# A nanobody against a NifU N-terminal domain

How can a binder cover exposed hydrophobic side chains while accommodating the acidic residues beside them? That was the problem posed by the NIF system FeS cluster assembly NifU N-terminal domain-containing protein from Candidatus Magasanikbacteria, at a site formed by helices and adjoining loops. Nothing was assayed; all structures and effects on binding were computed predictions.

Target: MDEIYREYILDLYRNPLNKKTLADFDVQHREYNPHCGDDIEVFIKFDEDGRVADIGHQGTGCAISQAAVSLIMEYVKGKAKEEILVISDSTMIELLGIPISPMRMKCATLGLQAIRKGIEHGLNEFNESKRI

Starting nanobody (VHH): EVQLVESGGGLVQPGGSLRLSCAASGSLSSIVGKAWYRQAPGKGRELVAGIVKDRYIKYADSVKGRFTISRDNAKNTLYLQMNSLRPEDTAVYYCAFDKFSASDNSYTDYWGQGTLVTVSS

The two are predicted to dock like this:
Amino acid sequence: MDEIYREYILDLYRNPLNKKTLADFDVQHREYNPHCGDDIEVFIKFDEDGRVADIGHQGTGCAISQAAVSLIMEYVKGKAKEEILVISDSTMIELLGIPISPMRMKCATLGLQAIRKGIEHGLNEFNESKRI
Amino acid sequence: EVQLVESGGGLVQPGGSLRLSCAASGSLSSIVGKAWYRQAPGKGRELVAGIVKDRYIKYADSVKGRFTISRDNAKNTLYLQMNSLRPEDTAVYYCAFDKFSASDNSYTDYWGQGTLVTVSS
């Protein structure tokens, strides 16, 4: 089965999910991994209930990081901000469904980190806008 | 645990068809890979067809265009439709499922007992 799993990851890399920008978004955030040169930008639009209505990504990276961002974006569709902020790195690895070495963990989690940090930044901007 | 039970093997003439079934039961969460393998007498076990994450399908070159892997997730059953059978397809066919553990960063594989397919005049 090992060869098939490698081919599965390459297939997601070549045919990514949600690789697009959004014209209308609530969150735009970019993360960069200087060790491997991975560069992921995320766009999120929330509905009136604070749930993901649309989501997209742009950027470049290794096969693992690009496959991972495709999968995490499918996973978070319809979820509330609070649900997304508690998604663990372990959940990201389960979504990939392949063993990830410690050296590759940053690649595997970069997209999830971009989503979480993008939402956290938006929350900080909202709280500051409430000040008199 | 996962239990797998194959069925549908038998004796068939060259050019004939068989459909193998693999009924799965037990704890089926986190199954990432499903496959059919075969082992001819005196040979190693080889991949016939596999499905990863219900999305990516691969066939061995020797069976492309003749065999079709499919599944019914409502019945927890994996299938192998075998058409245009040849004497070289004679083997014990095994169903295998891989379960991924993120906490262990590894797979656990589960195997059925096998079903014999004989293609002979």
């Amino acid at each position: 089965m090992d060869e098939i799993y490698r081919e599965y990851i390459l297939d997601l890399y070549r045919n990514p999910l949600n690789k697009k920008t959004l014209a209308d978004f609530d969150v735009q955030h970019r993360e960069y991994n200087p060790h491997c040169g991975d560069d992921i930008e995320v766009f999120i639009k929330f509905d009136e209930d604070g749930r993901v209505a649309d989501i997209g990504h742009q950027g470049t990276g290794c096969a693992i990081s690009q496959a991972a961002v495709s999968l995490i974006m499918e996973y978070v569709k319809g979820k509330a901000k609070e649900e997304i902020l508690v998604i663990s790195d372990s959940t990201m690895i389960e979504l990939l469904g392949i063993p990830i070495s410690p050296m590759r963990m940053k690649c595997a989690t970069l997209g999830l980190q971009a989503i979480r940090k993008g939402i956290e930044h938006g929350l900080n901007e909202f709280n500051e806008s409430k000040r008199i | 645990e996962v239990q797998l039970v194959e069925s549908g093997g038998g004796l068939v003439q060259p050019g004939g068809s068989l459909r193998l079934s693999c009924a799965a039961s037990g704890s089926l969460s986190s199954i990432v890979g499903k496959a059919w393998y075969r082992q001819a007498p005196g040979k190693g076990r080889e991949l016939v067809a596999g499905i990863v994450k219900d999305r990516y399908i691969k066939y061995a070159d020797s069976v492309k265009g003749r065999f079709t892997i499919s599944r019914d997730n409502a019945k927890n059953t994996l299938y192998l439709q075998m058409n245009s059978l040849r004497p070289e397809d004679t083997a014990v066919y095994y169903c295998a499922f891989d379960k991924f553990s993120a906490s262990d960063n590894s797979y656990t594989d589960y195997w059925g007992q096998g079903t014999l397919v004989t293609v002979s005049s």

Numbering runs sequentially along each chain, without an antibody scheme. Each design made one substitution in the baseline, the best binder up to that point.

## CDR3 and CDR2 around the target's tyrosines

With phenylalanine in place of Tyr107, the nanobody was predicted to bind more tightly than the starting design. This CDR3 tyrosine had rested against target Tyr5 and Pro99 and hydrogen-bonded to the Gly97 backbone. Phenylalanine gave up that bond but kept the packing and added target Ile98, while binder Leu47 lost touch with target Ile4. Nonpolar contact seemed to be worth more here than the hydroxyl. Phe107 was carried forward.

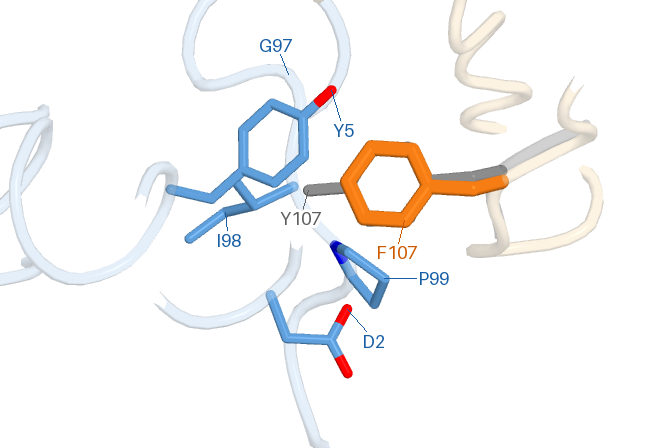
Phenylalanine (orange) in place of Tyr107 (gray), with target residues including Tyr5, Gly97, Ile98 and Pro99 in blue. These views use one predicted model apiece and draw its polar contacts as dashes; a bond that most other predictions lack is treated as absent in the text.

The binder next received arginine in place of Lys53, and predicted binding suffered. From CDR2, lysine had lain against target Tyr8 and hydrogen-bonded to the Leu95 backbone. Arginine kept these interactions, packed against target Leu95 and also bonded to the Eu94-adjacent stretch of backbone, at Glu94 itself. The richer contacts did not explain the decline, and lysine stayed.

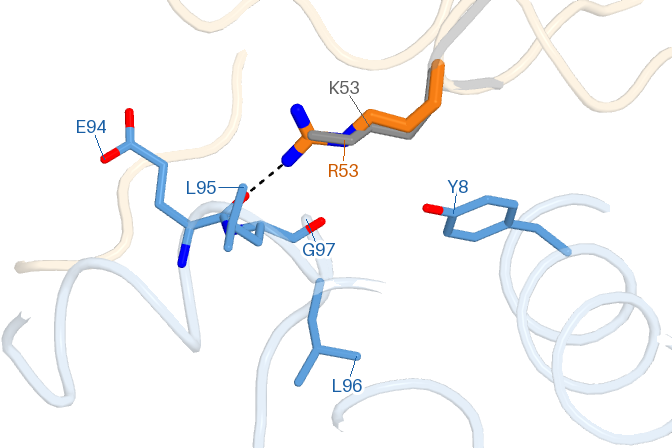
Arginine in place of Lys53, with target Tyr8, Glu94 and Leu95.

For phenylalanine in place of Asp98, the direction of computed binding was sharply downward. The CDR3 aspartate had touched target Met1 and Tyr5, hydrogen-bonding to the latter. Phenylalanine kept only Met1, which in turn lost its packing with binder Ala35 and Tyr37. A rigid ring with no polar group probably both crowded Met1 and left Tyr5 without its partner. The baseline stood.

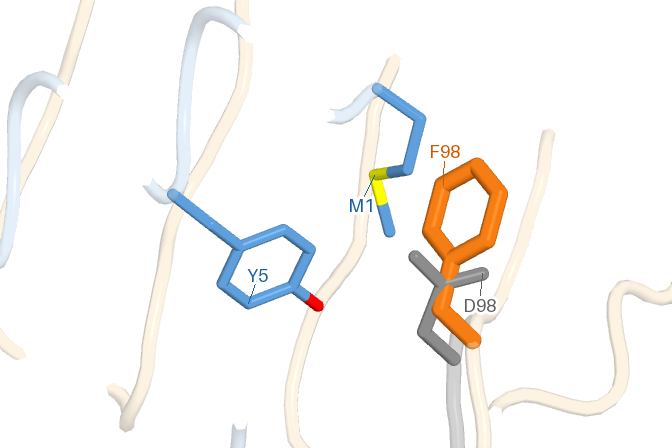
Phenylalanine in place of Asp98, with target Met1 and Tyr5.

## CDR1 and CDR2 along the N-terminal helix

Against this target, isoleucine in place of Gly33 made for a far worse predicted binder. The CDR1 glycine had only grazed target Met1 and Tyr5, and the variant could not be placed reliably on the target. Possibly there was no room for a branched side chain, so sparse contact need not mean free space. Glycine was kept.

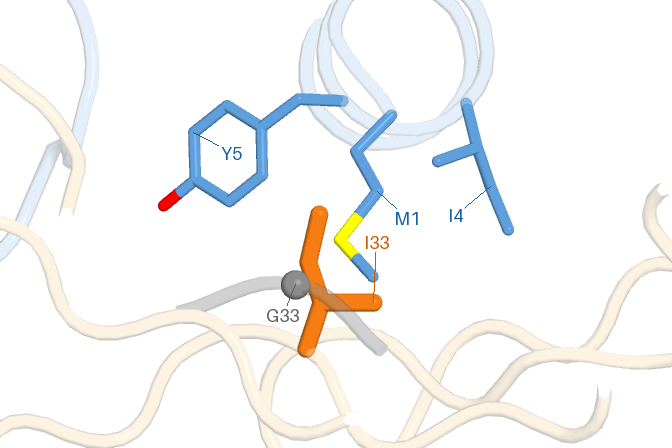
Isoleucine in place of Gly33, with target Met1, Ile4 and Tyr5.

Given glutamate in place of Gly50, the nanobody was expected to be a much looser partner. This CDR2 glycine had sat at the edge of target Ile4, and no trustworthy binding arrangement emerged after the change. Forcing a larger, charged group against that hydrocarbon side chain could have been costly. The substitution was dropped.

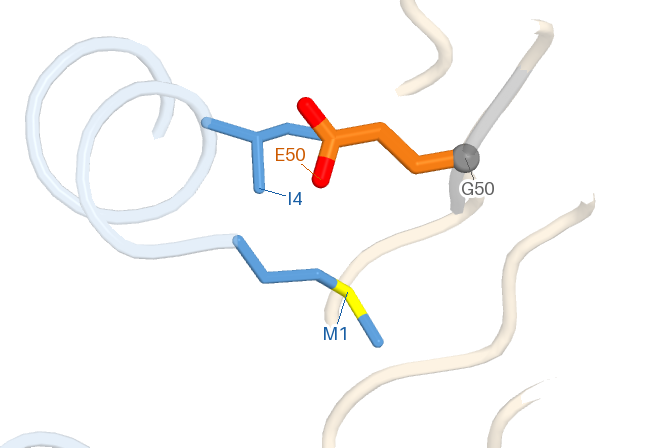
Glutamate in place of Gly50, overlaid on the earlier design's pose, with target Met1 and Ile4.

With glutamate in place of Gly33, modelled binding deteriorated severely. Glycine's glancing approach to target Met1 and Tyr5 again gave way to an uncertain complex. Since charged and hydrophobic replacements fared alike, the likely cause was bulk, or the loss of a backbone shape that glycine adopts easily. The baseline was unchanged.

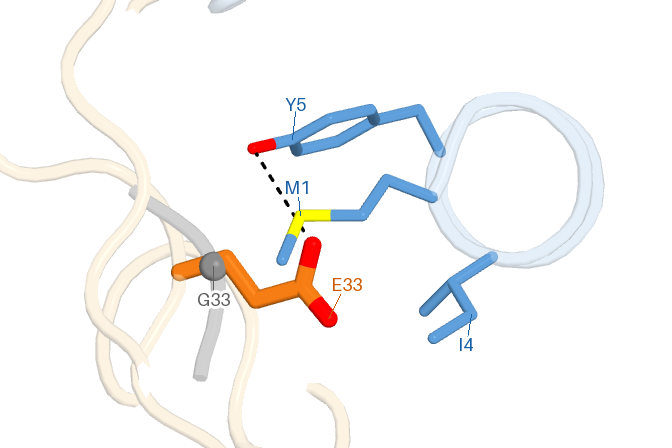
Glutamate in place of Gly33, with target Met1, Ile4 and Tyr5.

The design with aspartate in place of Tyr56 was predicted to bind far less tightly than the baseline. The CDR2 tyrosine had spanned target Ile4, Glu7, Tyr8 and Asp11, with a hydrogen bond to Glu7. Aspartate packed only against Tyr8 and brought its negative charge near Asp11. The salt bridge from binder Lys58 to target Glu7 also vanished, along with some packing elsewhere. Lost coverage and repulsion plausibly both contributed, and tyrosine remained.

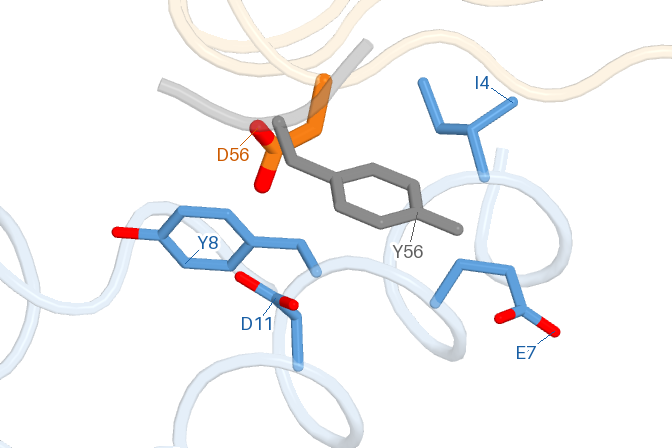
Aspartate in place of Tyr56, with target Ile4, Glu7, Tyr8 and Asp11.

Putting valine in place of Ala35 enhanced predicted binding. Alanine, in CDR1, had touched target Met1, whereas valine made no consistent target contact, and binder Tyr37 lost its hydrogen bond to the Met1 backbone. These contacts did not account for the gain, though valine may have packed better within the nanobody. Val35 joined Phe107 in the baseline.

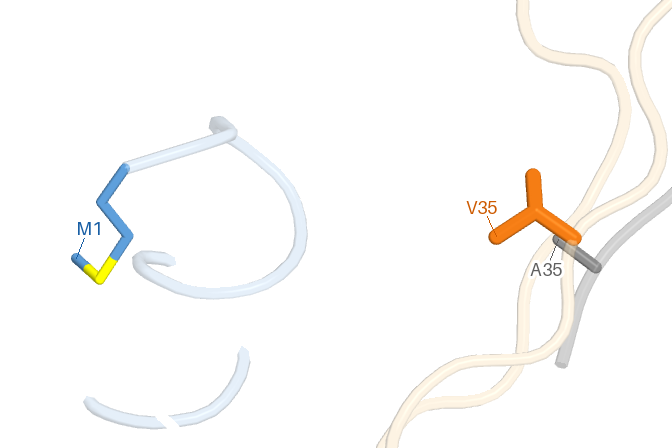
Valine in place of Ala35, with target Met1.

For arginine in place of Tyr56, the binding prediction pointed steeply downward. Arginine formed a salt bridge with target Glu7 and still met Tyr8 and Asp11, but lacked tyrosine's packing against Ile4 and Glu7. With either charge faring badly here, the broad aromatic ring appeared to matter more than complementing the helix's acidity. Tyr56 was retained.

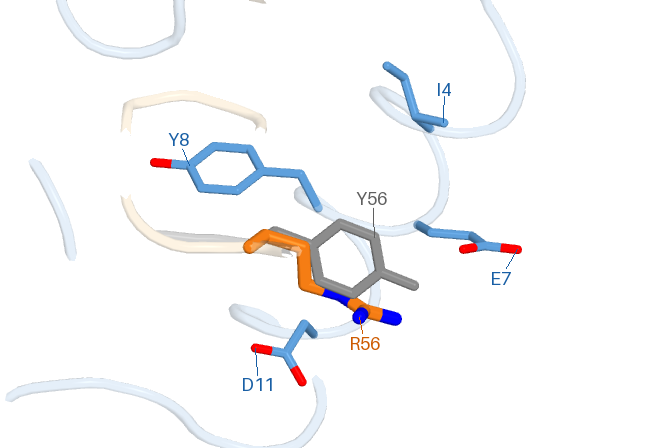
Arginine in place of Tyr56, with target Ile4, Glu7, Tyr8 and Asp11.

## The helix end and loop around target Pro99

Serine in place of Lys53 made for a worse binder in the predictions. It still touched target Tyr8 but lost lysine's hydrogen bond to the Leu95 backbone, presumably being too short. A new bond from the binder's Gly33 backbone to target Tyr5 apparently did not compensate. Lysine stayed, having outperformed both a longer and a shorter residue.

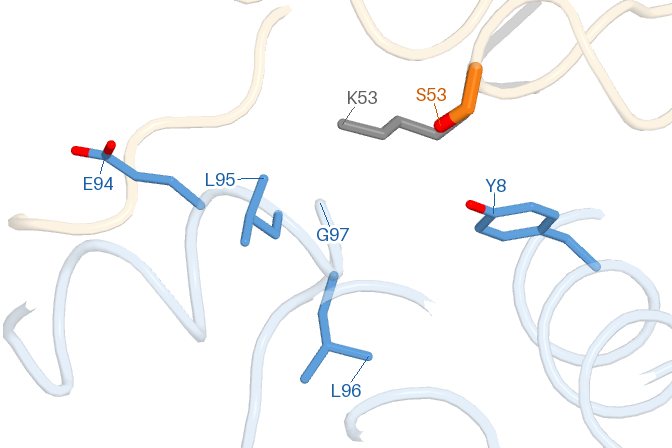
Serine in place of Lys53, with target Tyr8, Glu94 and Leu95.

With valine in place of Ser106, the target was expected to find the nanobody about as tight a partner as before. Both side chains merely brushed target Pro99, suggesting that this CDR3 position contributed little to the interface. The baseline kept serine.

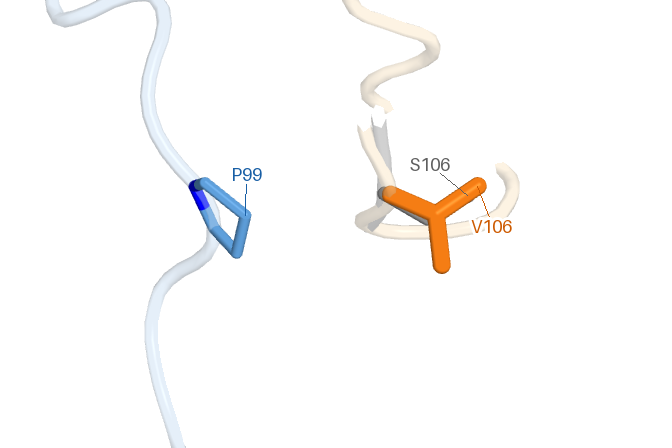
Valine in place of Ser106, with target Pro99.

For tyrosine in place of Phe100, computed binding deteriorated. Either ring lay against target Ile93, Gly97, Ile98 and Pro99. Tyrosine added a hydrogen bond to the Ile98 backbone, while binder Ala102 lost contact with target Ile93. A hydroxyl must shed water to enter an interface, and the new bond may not have repaid that cost. Phenylalanine was kept.

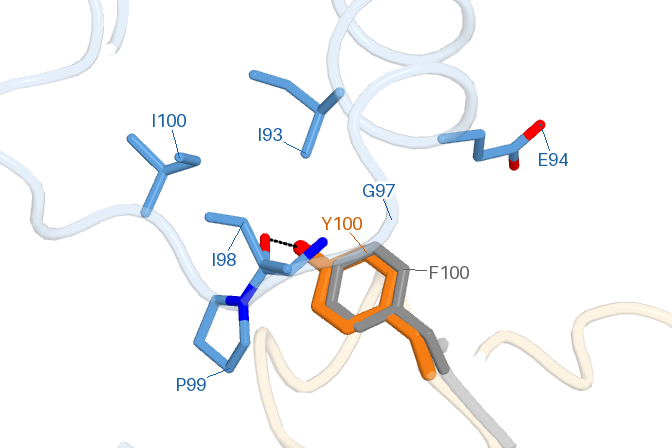
Tyrosine in place of Phe100, with target Ile93, Gly97, Ile98 and Pro99.

The design carrying glutamate in place of Asn105 was predicted to hold the target much less tightly. Asparagine had rested on target Pro99 and hydrogen-bonded to the Ile100 backbone; glutamate only skimmed those residues and Met105. Binder Phe107 gained contact with target Gly97, while binder Ala102 lost target Ile93. Unlike an amide, a carboxylate cannot donate a hydrogen bond, which may have made it a poor match for this loop. Asparagine remained.

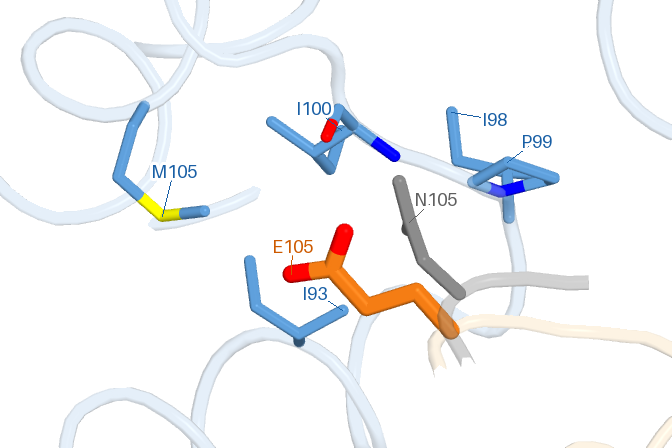
Glutamate in place of Asn105, with target Pro99, Ile100 and Met105.

## The surface around target Tyr5

The binder was then given methionine in place of Val52, and a large impairment in predicted binding followed. Both residues contacted target Ile4, Tyr5 and Tyr8, but binder Val32 lost its contact with Tyr5. That alone hardly explained so large a drop; perhaps the longer, flexible chain disturbed a fit suited to compact valine. The baseline stood.

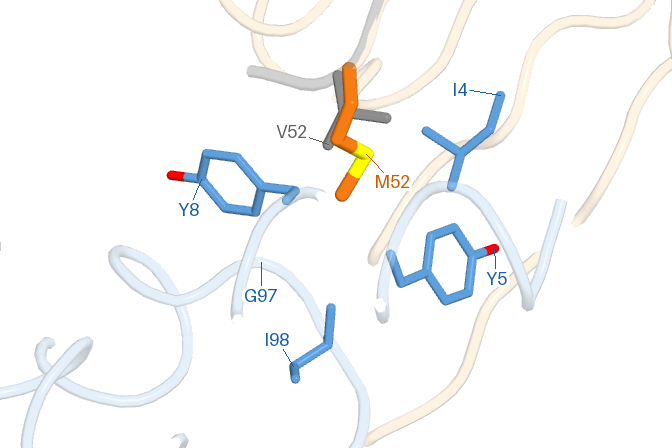
Methionine in place of Val52, with target Ile4, Tyr5 and Tyr8.

For arginine in place of Asp98, the direction of predicted binding was upward. Arginine lost aspartate's hydrogen bond to target Tyr5 but still packed there, and it formed a salt bridge with Asp2 and a hydrogen bond to the Gly97 backbone. Its reach and positive charge probably suited this acidic spot.

Elsewhere, binder Ser30 bonded to target Glu94, and binder Tyr37 regained its bond to the target's Met1 backbone. Binder Lys53 switched from hydrogen bonding to packing at target Leu95, while binder Val32 and Tyr56 lost target Tyr5 and Ile4, respectively. Arg98 entered the baseline.

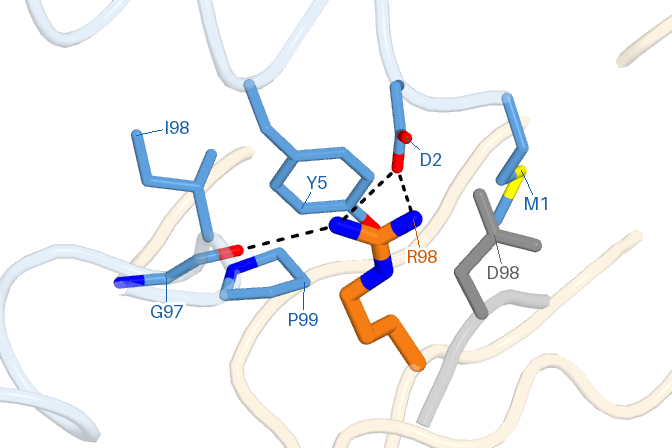
Arginine in place of Asp98, with target Asp2, Tyr5 and Gly97.

## The whole interface

The best design combined Val35, Arg98 and Phe107. It was predicted to bind far better than the starting nanobody, and its interface was modelled with confidence.

Final sequence: EVQLVESGGGLVQPGGSLRLSCAASGSLSSIVGKVWYRQAPGKGRELVAGIVKDRYIKYADSVKGRFTISRDNAKNTLYLQMNSLRPEDTAVYYCAFRKFSASDNSFTDYWGQGTLVTVSS

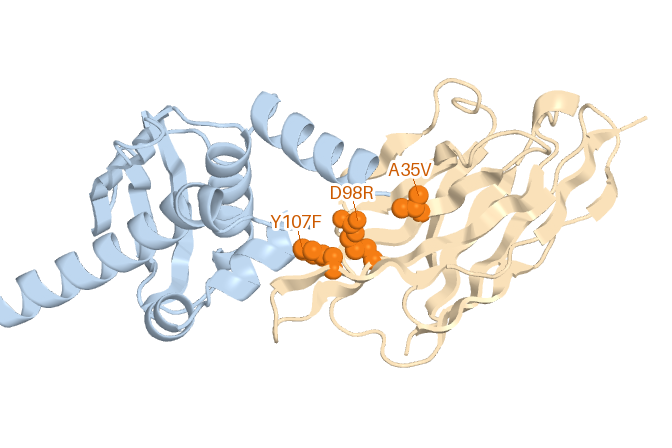
The final complex, with the target pale blue, the binder pale orange and the side chains that differ from the start as orange spheres.

Along the target's N-terminal helix, the predictions favored a binder with compact, hydrophobic Val52 against Ile4, Tyr5 and Tyr8, aromatic Tyr56 across Glu7, Tyr8 and Asp11, and Lys53 reaching from Tyr8 to Leu95. Valine was preferred at binder position 35, where it finally joined Tyr37, Ala96 and Trp111 around target Met1. Positive charge suited particular sites, with binder Arg98 paired to target Asp2 and binder Lys58, never varied, to target Glu7.

Across the target's stretch from Ser90 to Pro99, the predictions favored phenylalanine over tyrosine at binder positions 100 and 107, and a neutral amide at 105. They argued against bulky replacements for the binder's Gly33 and Gly50, either charge at 56, an acid at 105, a longer chain at 52 and a nonpolar ring at 98. An added hydrogen bond or salt bridge was not, by itself, a reliable sign of better predicted binding.